# Designing a minibinder for a strand edge on an SCP domain

An exposed β-strand offers backbone hydrogen bonds that water already satisfies, so a binder has to replace that water while also fitting the side chains nearby. On this target, an SCP domain-containing protein from Peronosporaceae, those side chains were a mixture of acids, amides, aliphatic groups and aromatic rings. Nothing here was made or assayed: all structures and binding outcomes were computed.

Target sequence: MAQANQNAAALLARVNKERAAHGLKPVCSNKKLQAAAERHVKDQSKTDYISDTGTDDSNPETRVTDAGYKWQSVSEAIDAGNANADAVVDWWMRNEARETILGKYTMAGSAYAYNPNTYSKHTWVQVFATGSSEACDA

Starting binder, 84 residues: MITLIVNLKKPVKKSELPKPKSGKIIVPNIDPDNPDLVPYDSAIVYEIDSNEEAKELQEEVIKFGKENPELKIPFGHATSKSLQ

Folding the sequences together gives this model.
């Protein structure tokens, strides 16, 4: 299994462990949200500048819409610089991303990219969403 | 307003931090007996007024991290939207 897939899975697992510790239901994976997260992590890993706004002027909700997910709510957390998923989520739980991690969402997409030519090297994107017509991956 | 979140893994003097041109730095848990020192393991929040300043500040934070590699400075961003 590719390192990027292993890290994305570890990110989702660690997020769900954190949610369980706070009495929340896990978020399930959804391939459309995965595609949105992969699009943005690849875009953001190209340089050391990170933003919720993509270099193509996309934002979290337009990336999720473009992936075909019919959302009622969307959120996104980004990390650059941490080498493993535990460090990423520990960091998010200490800052304003905490509300995103513990938010009322049912589904998620997780993605990771590595670029040795950047200061940060490691880029992580976690997308959360709720959509009543959408479903967990089988 | 744009929020840039920076984690410091070692204590630093507040005067040594990259400074925003027009925004502000929020430092939690300042010791009143040592107000110039940013505690280690702090999530420092930069509130930034424009995208141009946010890009310039991120470049300055990266330079600071290269000059101080023991700090291991990660960046973060989070956003949400509810509609429908």
């Amino acid at each position: 299994m590719a390192q990027a897939n292993q890290n994305a899975a570890a990110l989702l697992a660690r997020v769900n462990k954190e949610r369980a510790a706070h009495g929340l239901k896990p978020v399930c994976s959804n391939k459309k949200l995965q595609a949105a997260a992969e699009r943005h992590v690849k875009d953001q890993s190209k340089t050391d500048y990170i933003s919720d706004t993509g270099t193509d002027d996309s934002n979290p909700e337009t990336r999720v819409t473009d992936a075909g997910y019919k959302w009622q709510s969307v959120s996104e957390a980004i990390d650059a610089g941490n080498a493993n998923a535990d460090a990423v989520v520990d960091w998010w739980m200490r800052n304003e991303a905490r509300e995103t991690i513990l938010g009322k969402y049912t589904m998620a997409g997780s993605a990771y990219a590595y670029n040795p030519n950047t200061y940060s090297k490691h880029t992580w994107v976690q997308v959360f969403a709720t959509g009543s017509s959408e479903a967990c991956d089988a | 307003m744009i929020t840039l979140i920076v984690n410091l893994k070692k204590p630093v003097k507040k005067s040594e931090l990259p400074k925003p041109k027009s925004g502000k730095i929020i430092v939690p848990n300042i010791d009143p007996d040592n107000p110039d020192l940013v505690p280690y393991d702090s999530a420092i929040v930069y509130e930034i007024d424009s995208n141009e300043e946010a890009k310039e500040l991120q470049e300055e934070v990266i330079k600071f991290g290269k000059e101080n590699p023991e700090l291991k400075i990660p960046f973060g961003h989070a956003t949400s939207k509810s509609l429908q």

In the starting model, the binder's fourth strand and tail paired with the target backbone from Gln72 to Ala80. Its first helix lay against target Asp48, Tyr49 and Tyr119, while its first and third strands faced target Trp91, Arg94 and Asn95. Each step was compared with the parent, meaning the best design so far, and only improvements were carried forward.

## 1. K9E/Q58E

Under K9E/Q58E, interaction with the target was predicted to be disfavoured. Binder Lys9, in a loop, had been near the like charge of target Arg94. On the helix, binder Gln58 had touched target Tyr49 and hydrogen-bonded to the backbone of Ile50. Glutamate cannot donate a hydrogen bond as glutamine can, which may have mattered, but the variant could not be placed reliably and neither mutation was isolated.

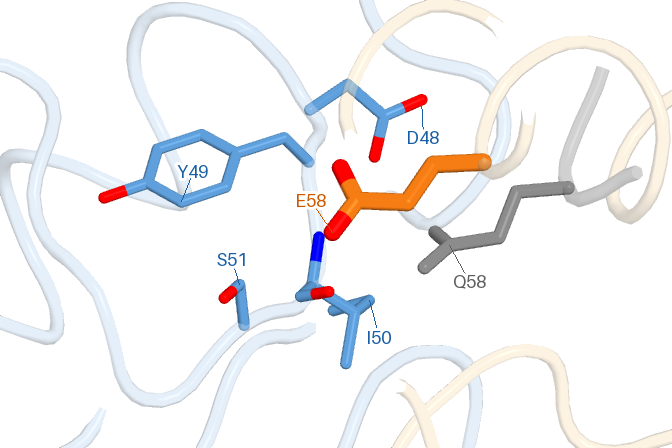
Q58E beside target Asp48, Tyr49 and Ile50, with the old side chain gray, the new one orange and target residues blue. Here and below, any dashes link polar atoms that lie close in one sampled model; only those that persist from model to model count as bonds in the text.

## 2. V6A/K9A/S80K

With V6A/K9A/S80K, the modelled interaction was essentially undisturbed. Binder position 6 only grazed target Trp91 either way, and Ala9 removed the charge near target Arg94. Binder Lys80 exchanged serine's packing against target Ser75 for glancing contacts, forming no salt bridge with the nearby acids.

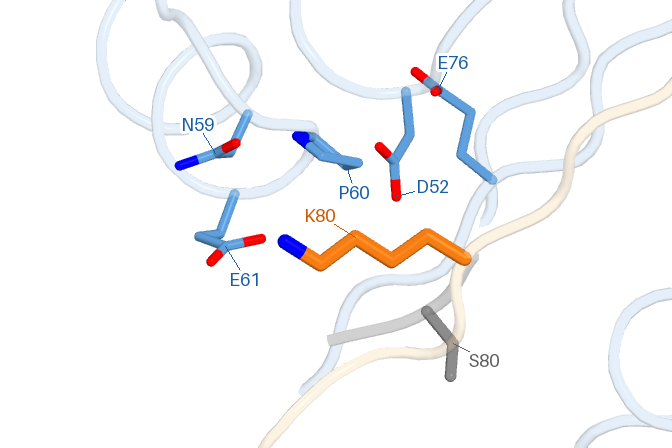
S80K near target Asp52, Glu61 and Glu76, with the old binder laid onto the new pose.

## 3. I5Q/K66Y/T79L

The I5Q/K66Y/T79L variant showed reduced predicted binding and no dependable pose. Binder Ile5 had rested on target Trp91 and Asn95, and binder Lys66 on target Tyr119. Binder Thr79 had paired with target Glu76 beside Asp52 and Pro60. Losing two β-branched residues, which suit strands, could have hurt, although the three effects were inseparable.

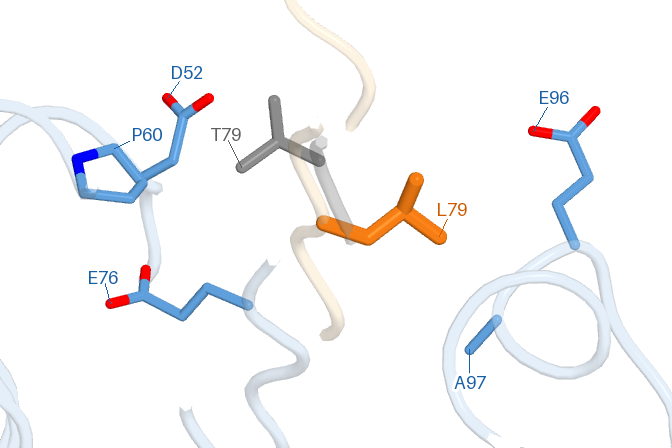
T79L among target Asp52, Pro60 and Glu76.

## 4. N7R/I62K/S80V

Carrying N7R/I62K/S80V, the binder formed a predicted interaction that roughly matched the parent's. Binder Lys62 kept the helix's packing and added a salt bridge and hydrogen bond to target Asp48. However, binder Arg7 brought positive charge near target Arg94, and binder Val80 only brushed target Ser75. Gains and losses may have cancelled.

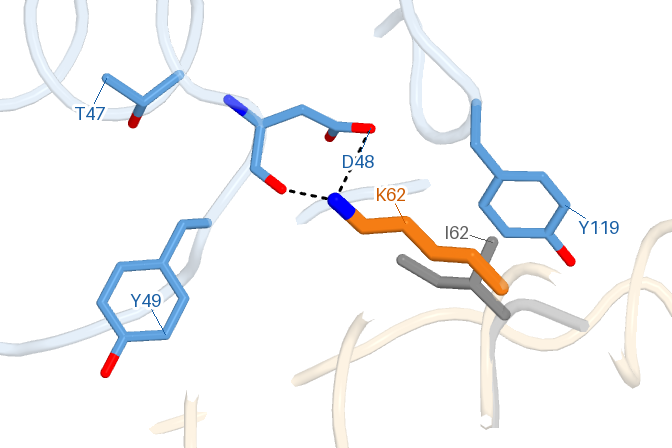
I62K beside target Asp48, Tyr49 and Tyr119.

## 5. N51K

Under N51K, binding was expected to be largely unaffected. The binder's helical Asn51 had skimmed target Tyr49, whereas lysine reached target Thr53 and formed a salt bridge with Asp57. Exposed ion pairs often barely repay the cost of shedding water, which may have applied here.

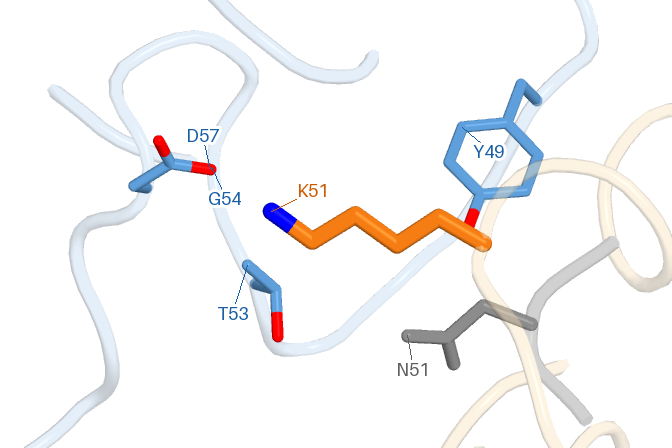
N51K with target Tyr49, Thr53 and Asp57.

## 6. A78V

A78V left the computed interaction about as strong as before. Binder Ala78 had sat against target Ala97, but valine met target Ile50 and Asp52 and paired with the backbone of Ile78. Binder Thr79 now touched target Ala97, suggesting that the strand had slipped into a different, comparably good register.

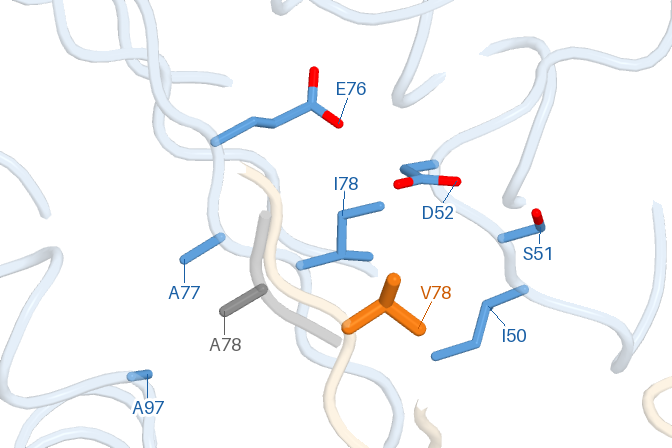
A78V among target Ile50, Asp52, Ile78 and Ala97.

## 7. A54F/L83F

The A54F/L83F variant showed poorer predicted binding, with no trustworthy placement. Binder Ala54 had lain at the fringe of target Tyr49, while Leu83 in the binder's tail had packed against target Trp71 and paired with Gln72. Either new ring might have been too bulky.

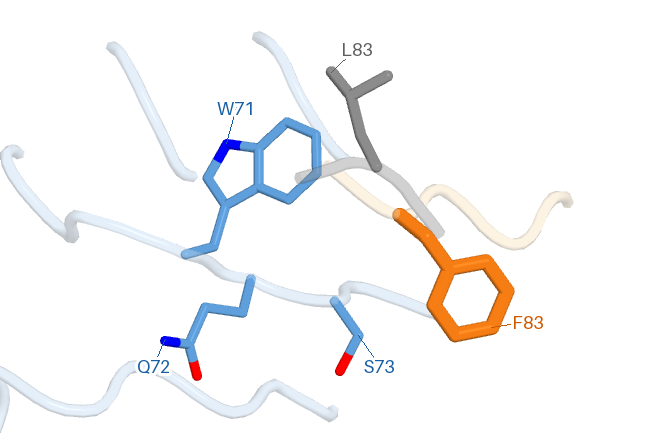
L83F beside target Trp71, Gln72 and Ser73.

## 8. I5V/K55W

Carrying I5V/K55W, the binder was predicted to interact more weakly than the parent. Valine shortened a side chain that had touched target Trp91 and Asn95, and tryptophan replaced a flexible lysine lying against target Tyr49. Lost packing and crowding were both plausible, but the pose was too uncertain to tell.

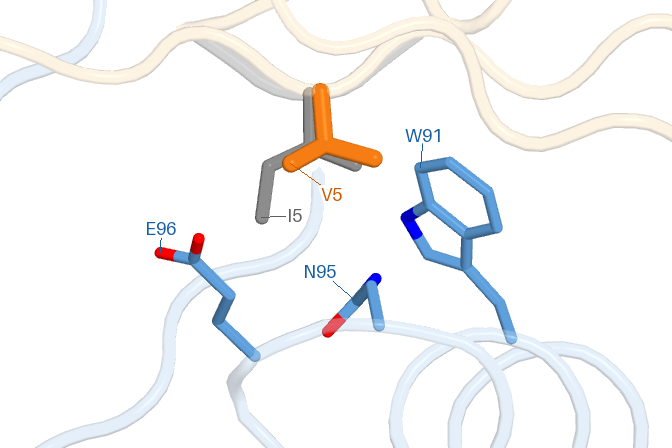
I5V near target Trp91, Asn95 and Glu96, with the variant laid onto the parent's pose.

## 9. S82Y

Under S82Y, the computed interaction was disfavoured. Binder Ser82 had made only marginal contact with target Gln72 and Ser73, but both its neighbours bonded to the target backbone. A large ring may have disrupted that pairing, though no reliable pose emerged to confirm it.

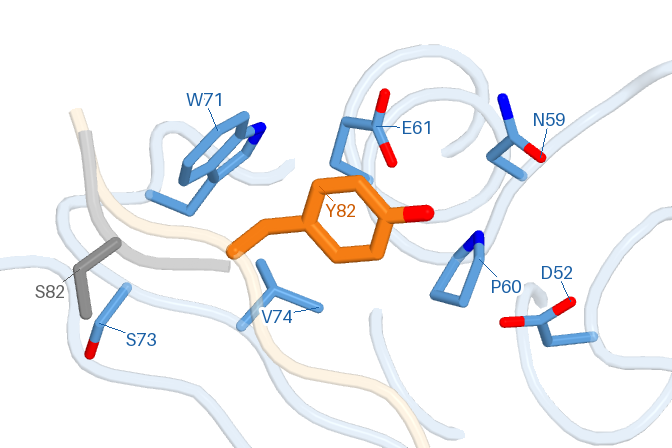
S82Y with target Pro60, Glu61, Trp71 and Ser73.

## 10. G76F/H77S/L83P

With G76F/H77S/L83P, predicted binding was about the same. Binder Gly76 had scarcely touched the target, whereas phenylalanine packed against target Ile50 and took over the backbone bond to Ala80. Binder Ser77 lost histidine's packing against target Asp52 and Ile78. Binder Pro83, which lacks a backbone NH, gave up target Trp71 and Gln72. New contacts at one end of the strand perhaps offset losses further along.

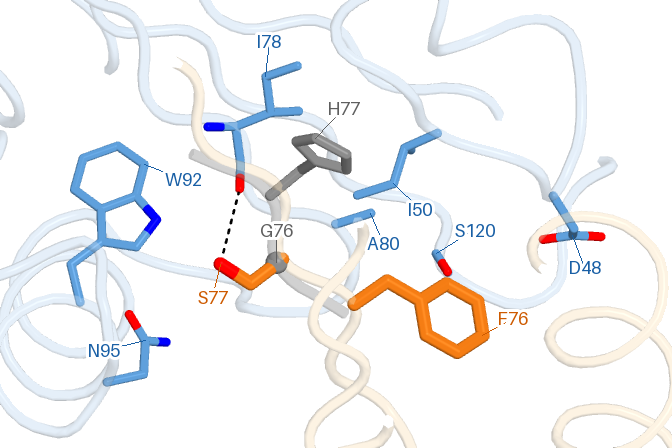
H77S and G76F near target Ile50, Ile78 and Ala80.

## 11. P74S

The P74S variant showed greatly improved predicted binding and became the parent. At the start of the binder's pairing strand, Pro74 had simply rested against target Asn82. Serine hydrogen-bonded to that residue and packed against target Gly81. Further along, binder Thr79 gained hydrogen bonds to target Glu76 and Thr100, while binder Lys9 replaced Ile5 against target Trp91.

Serine supplies a hydroxyl and frees the backbone from proline's ring, so it probably both satisfied the target's amide and let the strand settle.

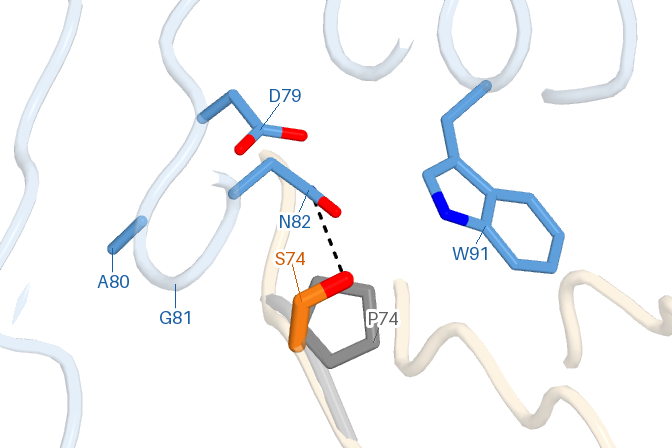
P74S beside target Gly81 and Asn82.

## 12. L8M

Carrying L8M, the binder formed a weaker modelled interaction than its new parent. Leu8, on the binder's first strand, had hardly touched target Trp91, and methionine made no lasting contact. The harm was presumably indirect: among several rearrangements, binder Ser74 lost its hydrogen bond to target Asn82.

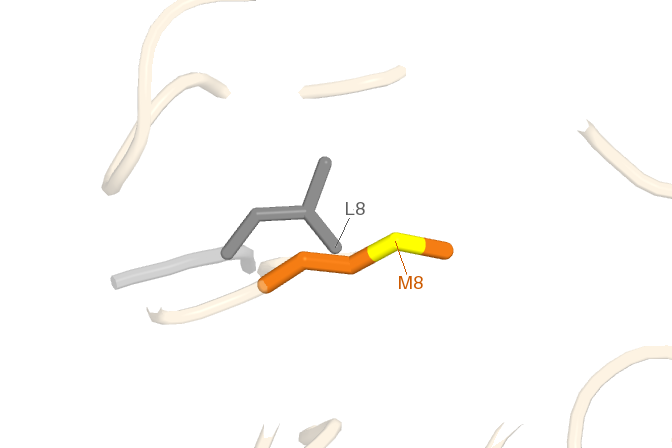
L8M, with no target residue close enough to be drawn.

## 13. N7E

Under N7E, interaction was predicted to be disfavoured. Binder Glu7 retained asparagine's packing against target Trp91 and added a hydrogen bond to Asn82, but it also approached target Asp79. Repulsion between the carboxylates likely outweighed the new bond.

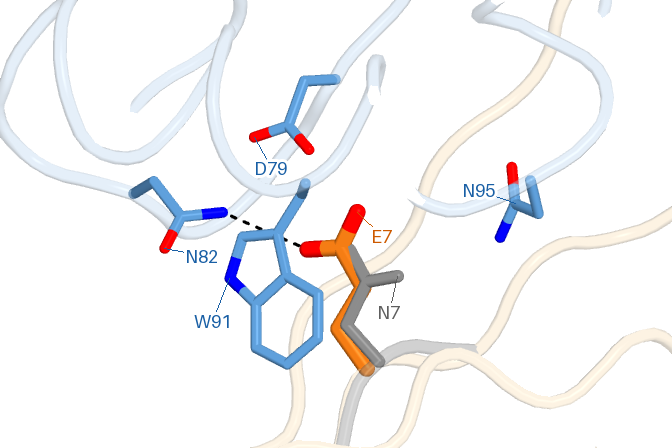
N7E among target Asp79, Asn82 and Trp91.

## 14. I62R

I62R left the computed binding strength essentially undisturbed. Arginine preserved isoleucine's contacts with target Asp48 and Tyr119 and, like lysine earlier, added a salt bridge and hydrogen bond to Asp48. Meanwhile, binder Thr79 traded two hydrogen bonds for one. Packing, which all three side chains supplied, seemed to count for more here than charge.

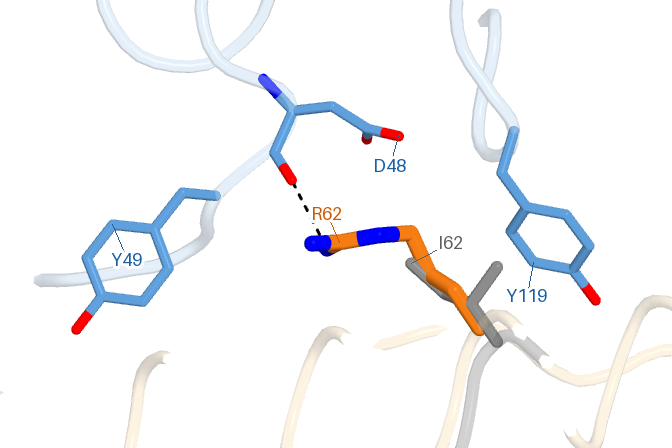
I62R beside target Asp48, Tyr49 and Tyr119.

## 15. N51L

The N51L variant showed sharply reduced predicted binding. Leucine packed against target Tyr49, which asparagine had only skimmed, but binder Ile62 lost target Asp48 and binder Thr79 lost the hydrogen bonds gained in step 11. The new hydrophobic contact may have pulled the helix out of position, although the contacts did not fully explain so large a drop.

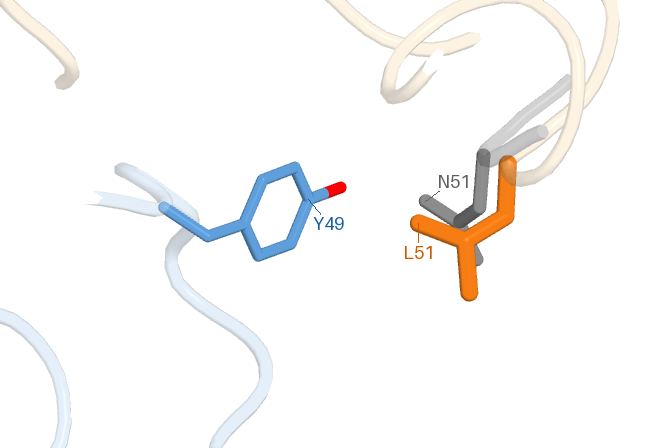
N51L next to target Tyr49.

## 16. K9E/H77M

Carrying K9E/H77M, the binder formed a stronger predicted interaction than the parent, and both mutations were kept. Binder Met77 retained histidine's contacts with target Ser51, Asp52 and Ile78, including the backbone pairing, while binder Glu9 largely withdrew from target Trp91. Binder Lys81 moved onto target Glu61 and Trp71, and binder Thr79 swapped two hydrogen bonds for one to target Asp52.

Flexible, nonpolar methionine may have fitted target Ile78 better, and glutamate may have suited the region around target Arg94. Neither was tested alone, but the result made Q58E the likelier culprit in step 1.

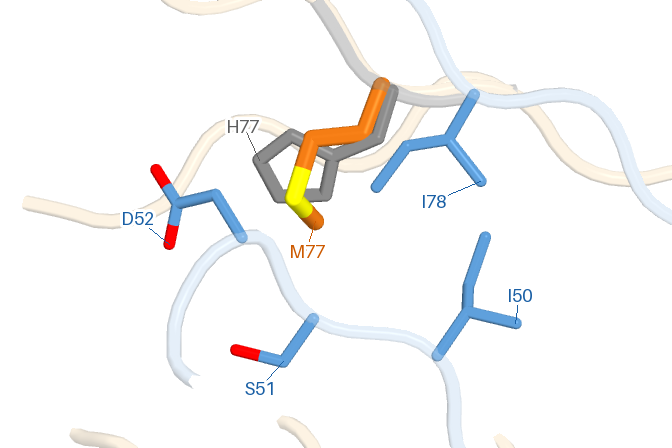
H77M among target Ser51, Asp52 and Ile78.

## 17. D41L/N51K/A78V

Due to D41L/N51K/A78V, the modelled interaction was reinforced, and this variant became the parent. On the binder's third strand, Leu41 kept aspartate's contact with target Arg94 and added Trp91. Binder Lys51 reached target Thr53, and binder Val78 this time stayed against target Ala97.

Covering the tryptophan with leucine was an attractive explanation, since N51K and A78V had each been neutral alone. Those steps used an earlier parent, however, so D41L could not take sole credit.

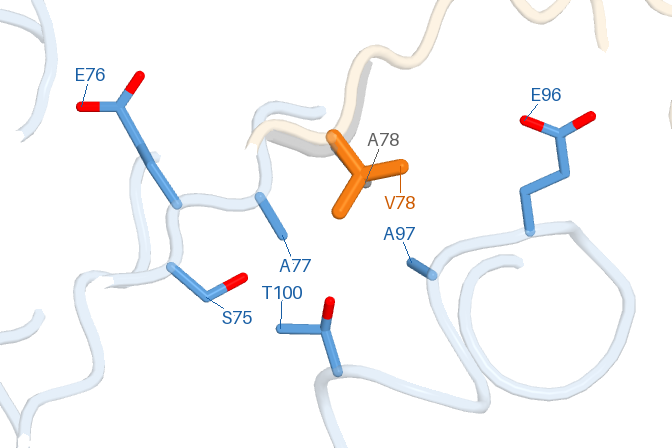
A78V near target Ala77, Ala97 and Thr100.

## 18. V45A/K51P/A54V

The V45A/K51P/A54V variant showed practically unchanged predicted binding. Binder Ala45 lost a faint contact with target Glu96, and binder Pro51 let go of target Thr53. Both Pro51 and Val54 on the binder merely brushed target Tyr49. These peripheral contacts apparently contributed little.

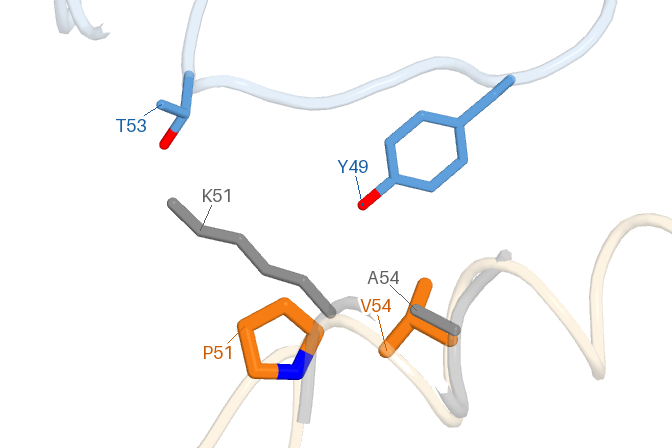
K51P and A54V beside target Tyr49 and Thr53.

## 19. F75L

Carrying F75L, the binder roughly matched the parent in computed binding. Leucine lost the ring's packing against target Ile50 and Tyr119 but kept the backbone bond to Ala80, and binder Gly65 gained a hydrogen bond to target Tyr119. Backbone pairing may have mattered more than the ring.

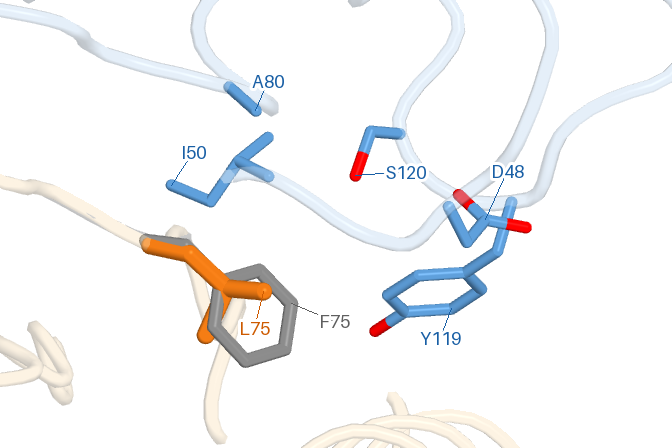
F75L among target Ile50, Ala80 and Tyr119.

## The final design

The best design came from step 17 and carried K9E/D41L/N51K/P74S/H77M/A78V. It was predicted to bind far better than the starting binder, with a confidently modelled interface.

Final sequence: MITLIVNLEKPVKKSELPKPKSGKIIVPNIDPDNPDLVPYLSAIVYEIDSKEEAKELQEEVIKFGKENPELKISFGMVTSKSLQ

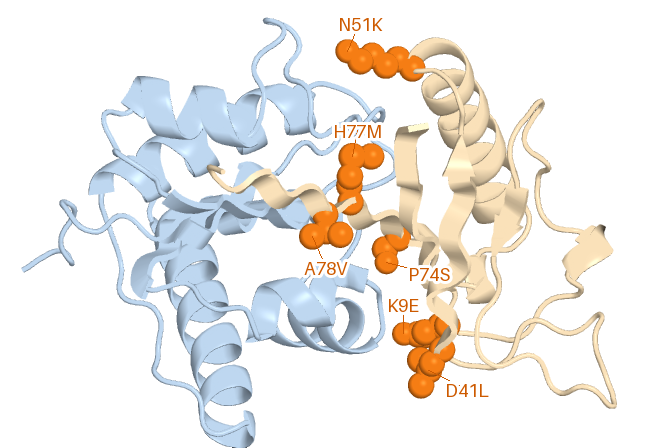
The final complex, with the target pale blue, the binder pale orange and side chains that differ from the start as orange spheres.

## What this target wants from a binder

The predictions favoured a strand pairing through binder positions 75, 77, 79, 81 and 83 with target Ala80, Ile78, Glu76, Val74 and Gln72. The clearest gain came from a small hydrogen-bonding residue at binder position 74, facing target Asn82. Along the strand, the best models had phenylalanine or leucine at 75, methionine at 77, valine at 78 and threonine at 79, with Lys81 and Leu83 covering target Trp71.

On the flanks, the favoured design placed neutral Asn7 and nonpolar Leu41 against target Trp91. Its helix offered Gln58 to the backbone of target Ile50, and a side chain at 62 that could pack against target Asp48 and Tyr119. Extra salt bridges from that helix brought no clear predicted benefit.

The predictions argued against proline at binder position 74, glutamate at 7, methionine at 8, tyrosine at 82 and especially leucine at 51. Changes at 5 and 58, leucine at 79, and aromatic residues at 54, 55, 66 and 83 also deserved caution, though they fared poorly only in combinations and were never tried alone.